# Variants of a minibinder against a bacterial twin-arginine translocation pathway signal protein

Target sequence: MTRREAVLQLATMLGATVVGPRLAAASFDLDLAQTGPFAADIALLDEIGDTILPSSDVPGAKAVGIGPFLAMMMTDCYTADEQVPLRAGLRRLDAEFTERFGTGFVSGSPADRTTYLNELDREQREQRLTQGAGAMPHYFRILKELTILGYFSSEVGATQALRYADVPGGYDGNAPYTRGDRAWFS

Starting binder sequence: MTEQEAIEKIIKSFITSLVDYGTDATEADIERNIERYKKGISPENLRLTRLFLKNMLAIYKEINS

This is the structural model for those sequences.
């Protein structure tokens, strides 16, 4: 088994394992993201994810469809009661960003978005240090964990992980993946 | 617990460590999470899991440097 095949197998296993137990009775598809309670937030979620893992010489989180992924995960892996503070958090994020920078988060500059999310990240870390066991995590912590999981579970993120490892014999210049089982980047 | 469930726990637990420590996370955090959940995982799948997490850490640090 090649290292590329093993990394793809691990990423596929992660996708099935992360969502499978919680979605055993529900469809794991983009229709749920687009018709569920977070459908109106997909553009915002795309920009939040892409600010956490921005484009560089590798594609960022928006390129792997992170917005629909986050919407789906929050719908299927969180109860209706847990979704209330998640939705309130998204409203607060956009309202506070607008008050501070004069535009909505999606319309803001990359620098302003990064500045604001760094402040939220400090807030979520401080909350975690003082929060009792069993309390629901800060909404931004949930978004950040799901973004990292979604990105590195994608074919794009897994491929970048393999390239960065620099296997014996140097950089692997192989042709792009030719698996026809999904079009994660389209 | 299946091998797949154990691997998932390692990765989810490391992501939690990564969010806790940010760019201060280290390869020691990877090994700690592996040691916690490695029971029932083949040596080859442990090696691949470790490789995957090392790359995740390196890319995350590069993006957030």
């Amino acid at each position: 088994m090649t290292r590329r095949e093993a990394v793809l197998q691990l990423a596929t296993m992660l996708g099935a394992t992360v969502v499978g137990p919680r979605l055993a009775a529900a469809s794991f598809d983009l229709d749920l993201a687009q018709t569920g309670p977070f459908a109106a937030d997909i553009a915002l979620l795309d920009e939040i994810g892409d600010t956490i893992l921005p484009s560089s010489d590798v594609p960022g989180a928006k390129a792997v469809g992170i917005g629909p992924f986050l919407a789906m995960m929050m719908t299927d892996c969180y109860t209706a009661d847990e979704q209330v503070p998640l939705r309130a958090g998204l409203r607060r994020l956009d309202a506070e960003f607008t008050e501070r920078f004069g535009t909505g988060f999606v319309s803001g500059s990359p620098a302003d978005r990064t500045t604001y999310l760094n402040e939220l990240d400090r807030e979520q870390r401080e909350q975690r240090l003082t929060q009792g066991a069993g309390a629901m995590p800060h909404y931004f912590r949930i978004l950040k964990e799901l973004t990292i999981l979604g990105y590195f579970s994608s074919e794009v993120g897994a491929t970048q992980a393999l390239r960065y490892a620099d296997v014996p014999g140097g950089y692997d210049g192989n042709a792009p993946y030719t698996r026809g089982d999904r079009a994660w980047f389209s | 617990m299946t091998e797949q469930e154990a691997i998932e726990k390692i990765i989810k637990s490391f992501i939690t460590s990564l969010v806790d420590y940010g760019t201060d996370a280290t390869e020691a955090d990877i090994e700690r999470n592996i040691e916690r959940y490695k029971k029932g995982i083949s040596p080859e799948n442990l090696r691949l899991t470790r490789l995957f997490l090392k790359n995740m850490l390196a890319i995350y640090k590069e993006i957030n440097s």

All complexes described here were modelled, and every binding outcome is a prediction drawn from them rather than a measurement.

1. Tyr60→Gln likely made the binder far looser than its parent, the starting design. On binder helix 3, Tyr60 had rested against target Leu53 and Ile148 and hydrogen-bonded to target Lys144. With glutamine, the binder could not be placed reliably on the target. Glutamine can form hydrogen bonds but has no broad ring, so the loss of nonpolar cover was a plausible cause. Tyr60 was retained.

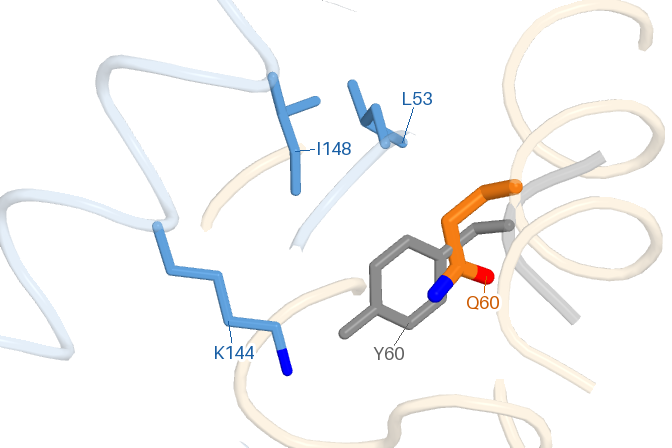
Tyr60→Gln, with the old side chain in gray, the new one in orange, and target Leu53, Lys144 and Ile148 in blue. Only one of the repeated predictions is pictured each time, with dashes for its possible hydrogen bonds; some don't hold up in repeat predictions, and the text doesn't count them.

2. Owing to Thr16→Ser, the modelled complex strengthened. On binder helix 1, Thr16 had hydrogen-bonded to target Glu145. In a shifted pose, serine bonded instead to target Arg128 and Arg141 and added a backbone hydrogen bond to the latter. Removing threonine's branch next to the backbone may have let the helix settle differently against this charged patch. The variant became the parent.

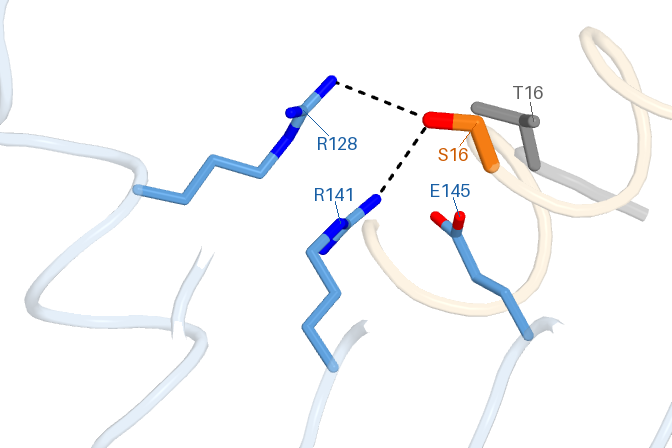
Thr16→Ser beside target Arg128, Arg141 and Glu145.

3. Checked in silico, Ile63→Met looked like an upgrade. Near the end of binder helix 3, isoleucine had touched target Leu53 and Pro54. Methionine kept Leu53 and exchanged Pro54 for target Val58 and Tyr151. Its longer, flexible side chain probably fitted better between the target's loop and the aromatic ring. The edit was carried forward with Ser16.

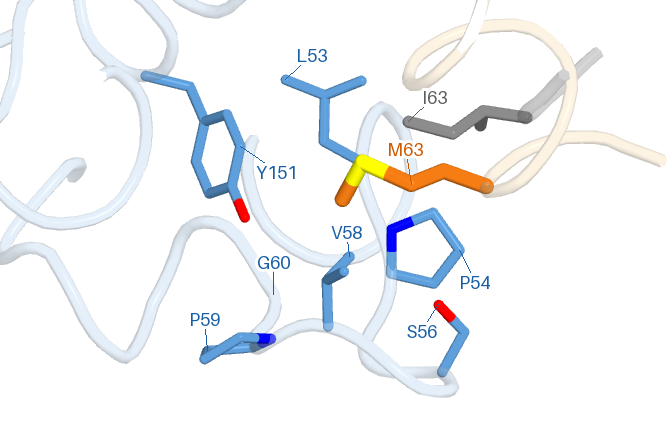
Ile63→Met among target Leu53, Pro54, Val58 and Tyr151.

4. Glu8→His/Ile59→Thr was predicted to bind more tightly than the parent. Binder Glu8 had lain against target Thr17, whereas histidine found no lasting partner. Binder Ile59 had contacted target Phe152, Gln160, Ala161 and Tyr164, of which the smaller threonine kept only Phe152. As the pose moved, binder Asn55 gained a hydrogen bond to the backbone of target Gly157 and left Tyr164, while binder Leu51 left target Ala165. The new seating may have outweighed the lost packing, but neither edit could be credited alone. Both entered the parent.

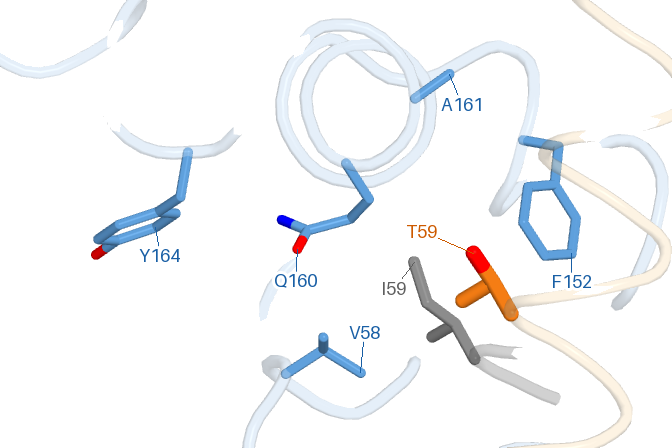
Ile59→Thr near target Phe152, Gln160, Ala161 and Tyr164.

5. With His8→Phe, the computed complex held about as well as before. Unlike histidine, the phenyl ring settled against target Thr17, Val18 and Leu149. Binder Gln4 also touched and hydrogen-bonded to Thr17, and binder Leu51 reached target Arg3. The contacts did not explain why these additions brought no benefit. The parent kept His8.

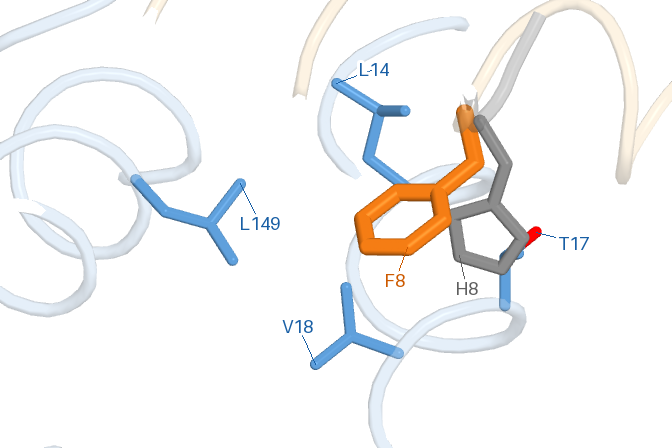
His8→Phe near target Thr17, Val18 and Leu149, with the old binder overlaid on the new pose.

6. Modelled next, Ser16→Gln looked like a wash. Binder Ser16 held target Arg141 through both a side-chain and a backbone hydrogen bond in this parent, and glutamine preserved only the backbone one. Neither small size nor the hydroxyl therefore seemed essential. Both residues lack threonine's branch beside the backbone, which may have mattered more. Ser16 stayed.

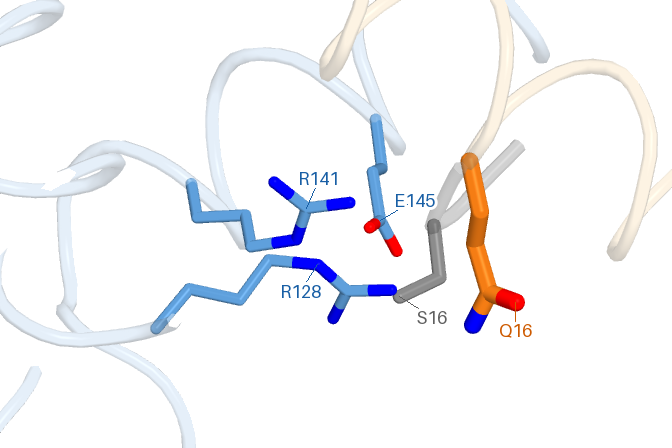
Ser16→Gln alongside target Arg128, Arg141 and Glu145.

7. Met56→Asp likely left the binder much looser than the parent. On binder helix 3, methionine had spanned target Ile148 and Phe152, but aspartate reached only Phe152. The binder shifted, and its Asn55 lost the bond to target Gly157 while meeting target Tyr164. A short, charged side chain on this hydrophobic surface probably paid heavily for shedding water, and a new salt bridge from binder Glu62 to target Arg163 did not compensate. The edit was dropped.

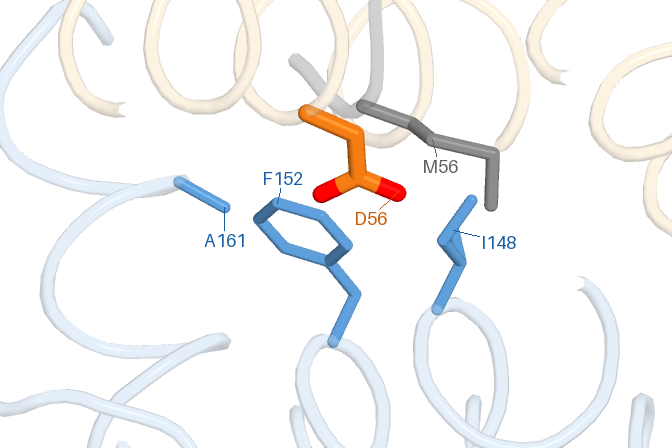
Met56→Asp with target Ile148, Phe152 and Ala161.

8. After Leu48→Gln, the predicted strength of the complex was essentially unchanged. Neither side chain engaged the target consistently from this part of binder helix 3, which may explain why a polar replacement was tolerated. The pose did move, parting binder Asn55 from target Gly157 and binder Met56 from target Ile148, at no evident cost. Leu48 remained.

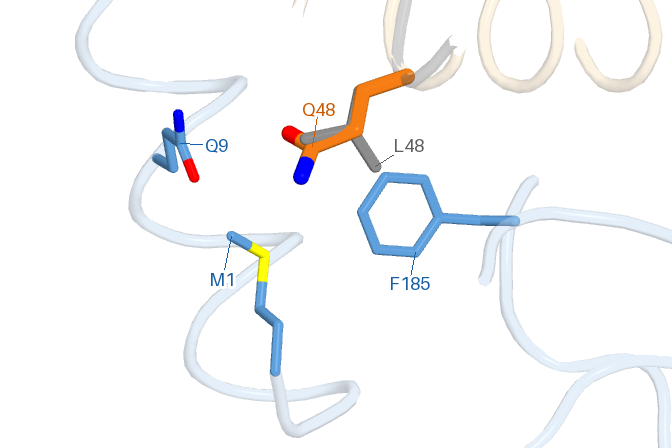
Leu48→Gln with target Met1, Gln9 and Phe185, the old binder superimposed on the new pose.

9. In silico, Ile11→Thr/Leu48→Lys came out about level with the parent. Neither original binder residue had a stable partner. Threonine only grazed target Leu14 and Leu149, while lysine lay against target Met1 and hydrogen-bonded to target Gln9. Binder Asn55 again lost its bond to target Gly157. These changes may have been minor or may have offset one another, and neither edit was kept.

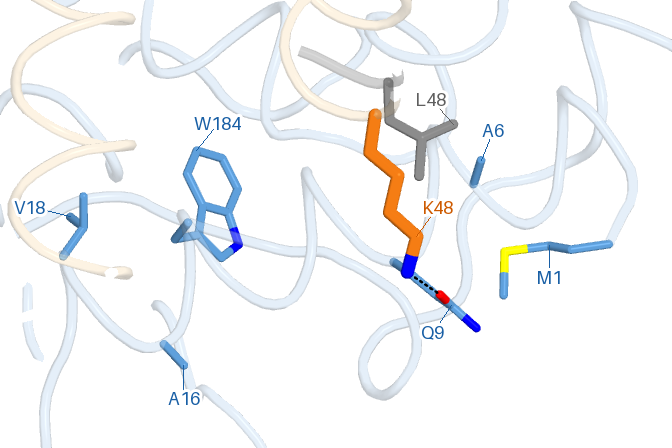
Leu48→Lys near target Met1, Ala6 and Gln9.

10. Tyr60→Val gave a binder expected to be far looser than the parent. Tyrosine had covered target Leu53 and Ile148, whereas valine met only target Phe152. Over on helix 1, binder Val19 and Asp20 lost their backbone hydrogen bonds to target Arg125. Taken with the glutamine variant, this suggested that neither polarity nor hydrophobicity alone could replace the ring's reach and area. The parent was unchanged.

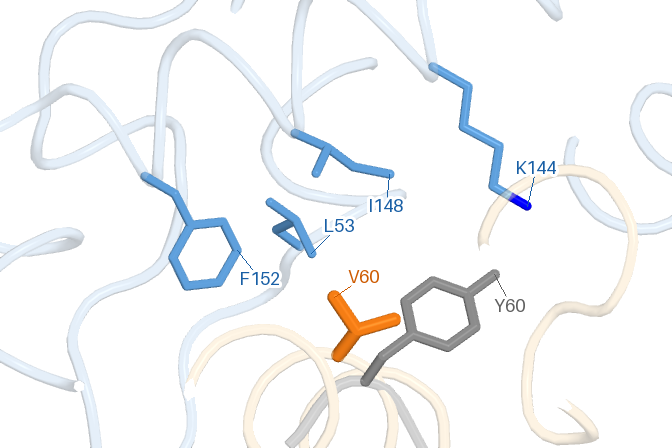
Tyr60→Val among target Leu53, Lys144, Ile148 and Phe152.

11. Following His8→Leu, the modelled complex stayed about as strong as before. Leucine touched target Val18, where histidine had made no persistent contact. Binder Gln4 gained packing and a hydrogen bond with target Thr17, and binder Thr59 met target Ala161. As with phenylalanine, extra nonpolar contact from this position seemed to count for little, and the edit was not taken up.

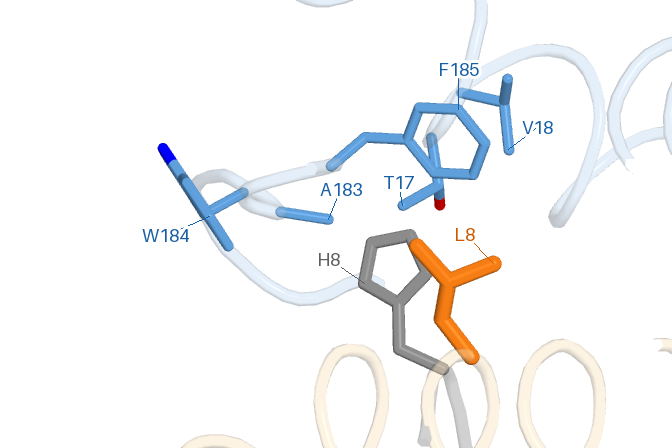
His8→Leu near target Thr17 and Val18, with the old binder laid over the new pose.

12. Checked computationally, Phe52→Leu/Asn55→Val looked like a downgrade. Binder Phe52 had leaned on target Phe152, while leucine turned to target Leu14. Binder Asn55 had hydrogen-bonded to the backbone of target Gly157 and Ala161; valine, having no polar side-chain group, only rested against target Gln160, Ala161 and Tyr164. The pose shifted, and binder Asn64 gained a hydrogen bond to the backbone of target Ile52. Losing the aromatic pairing, the amide's bonds or both could have caused the decline. Both edits were discarded.

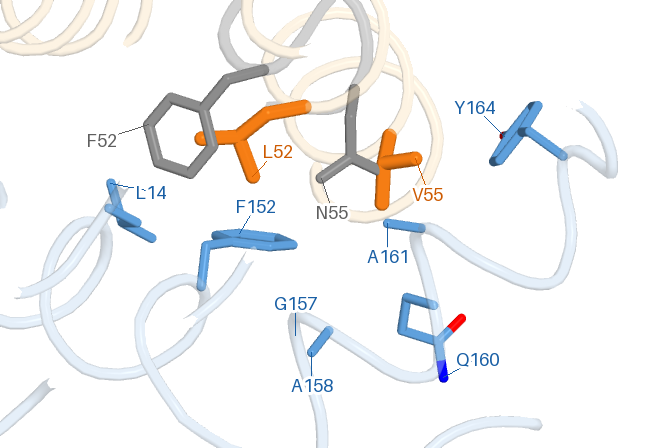
Phe52→Leu/Asn55→Val with target Leu14, Phe152, Gly157, Gln160, Ala161 and Tyr164.

13. Ile15→Gln was predicted to loosen binding greatly relative to the parent. From binder helix 1, isoleucine had nestled against target Glu145, Ile148 and Leu149. The glutamine variant yielded no dependable bound arrangement. A polar amide was probably a poor match for this largely nonpolar stretch of target helix, so Ile15 appeared to be an anchor. It stayed in place.

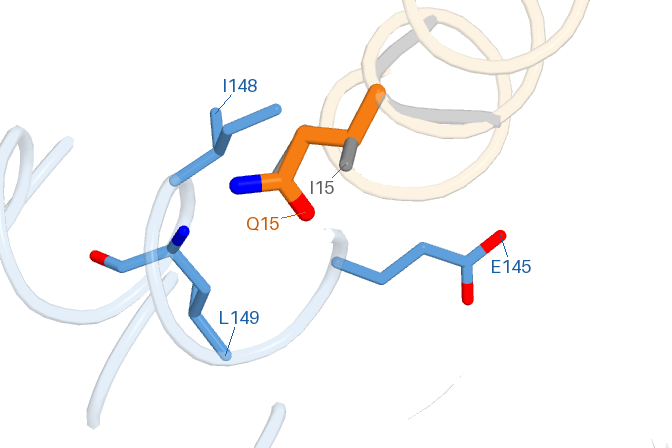
Ile15→Gln placed on the earlier design's pose, beside target Glu145, Ile148 and Leu149.

14. With His8→Met, the computed complex neither strengthened nor weakened appreciably. Methionine reached target Leu14, Thr17 and Val18, which histidine had not held. Binder Ile7, Leu51 and Glu62 also picked up target Met13, Arg3 and Tyr164, respectively. Aromatic, branched and flexible hydrophobic residues had now all added contacts at binder position 8 without a predicted gain. His8 was retained.

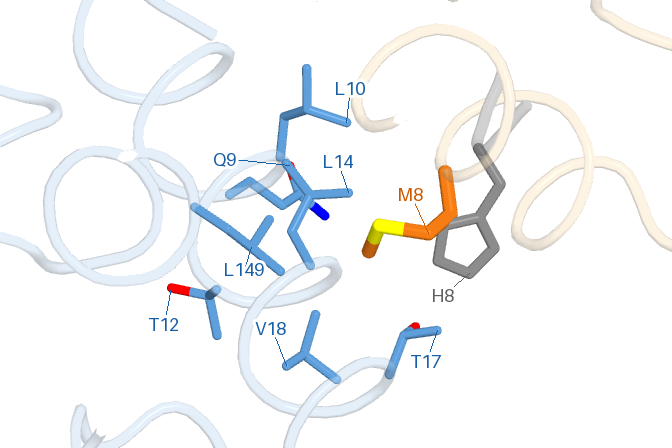
His8→Met near target Leu14, Thr17 and Val18.

15. Once modelled, Asp20→Pro/Leu48→Pro looked like a severe downgrade. Binder Asp20 had formed salt bridges with target Arg128 and Arg141 and a backbone hydrogen bond to target Arg125, while binder Leu48 had no regular partner. No trustworthy pose emerged for the variant. Removing the negative charge was one plausible cause, but proline lacks a backbone amide hydrogen and could also have disrupted either helix. The effects could not be separated, and neither edit was kept.

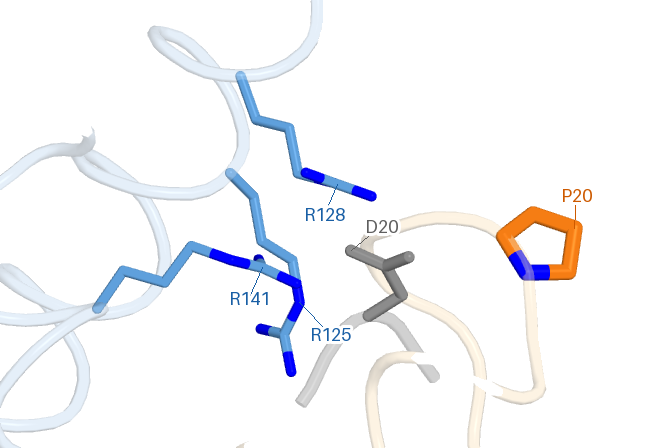
Asp20→Pro set onto the earlier design's pose, with target Arg125, Arg128 and Arg141.

16. Asn45→Tyr likely made the binder neither tighter nor looser than the parent. Early in binder helix 3, asparagine had made no sustained contact, and the larger tyrosine reached target Met13. Aromatic rings often pair well with methionine, but this contact may have been too peripheral to matter. Asn45 stayed.

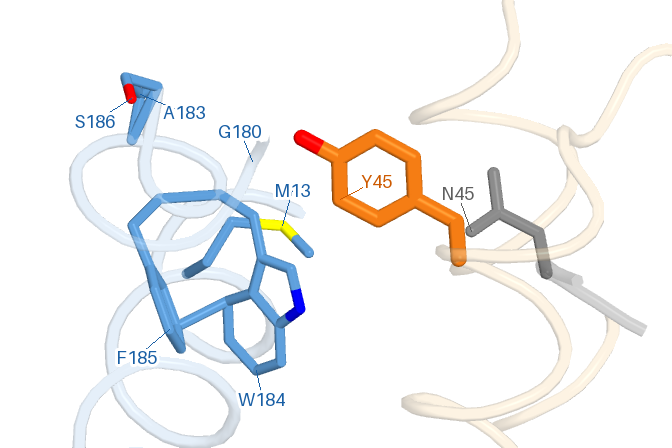
Asn45→Tyr with target Met13, Trp184 and Phe185.

17. Owing to Met56→Leu/Tyr60→Ile, the predicted complex weakened sharply. Both binder positions lost target Ile148, position 60 also lost target Leu53, and both new side chains touched only target Phe152. In the altered pose, binder Leu18 left Ile148 as well, and binder Val19 and Asp20 lost their bonds to target Arg125. New links from binder Ser16, Asn55 and Glu62 to target Glu145, Tyr164 and Arg163, respectively, did not make up for this. The result matched the other losses of the tyrosine ring, although Leu56 may have contributed. The parent stood.

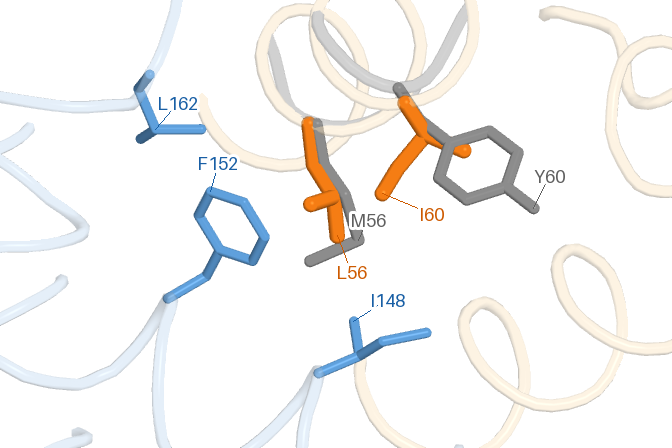
Met56→Leu/Tyr60→Ile near target Ile148, Phe152 and Leu162, with the old binder overlaid on the new pose.

The best design overall was variant 4, carrying Glu8→His/Thr16→Ser/Ile59→Thr/Ile63→Met. It was predicted to bind far better than the starting design, and its interface was modelled with confidence.

Final binder sequence: MTEQEAIHKIIKSFISSLVDYGTDATEADIERNIERYKKGISPENLRLTRLFLKNMLATYKEMNS

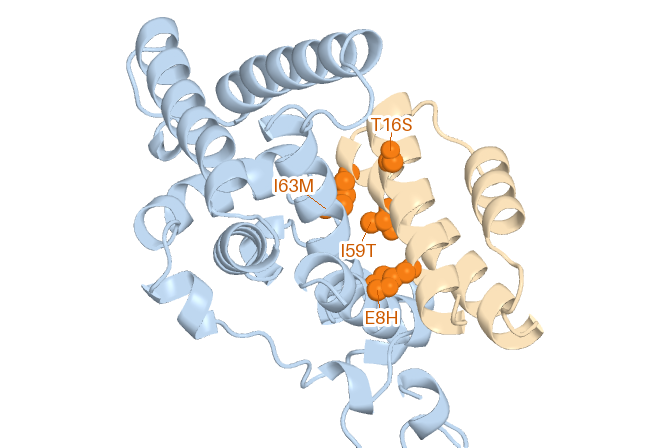
The whole final complex, with the target in pale blue, the binder in pale orange and the side chains that differ from the start as orange spheres.

The predictions favored a binder that covered the target's hydrophobic surface at Leu53, Ile148, Leu149 and Phe152. Binder Ile15, Met56 and Tyr60 had the clearest support, pointing to an aliphatic residue at 15, a long nonpolar one at 56 and a large aromatic at 60. Methionine was preferred to isoleucine at binder position 63, where it reached target Val58 and Tyr151. Binder Phe52 with Asn55, and His8 with Thr59, were supported only as pairs.

At the target's basic patch of Arg125, Arg128 and Arg141, the favored models placed acidic binder Asp20, though it was never edited alone, and serine or glutamine rather than threonine at binder position 16. The predictions argued against polar or charged replacements for the hydrophobic anchors, against smaller side chains at binder position 60 and, less separably, against prolines in the helices. Extra contacts from binder positions 8, 45 and 48 brought no predicted advantage.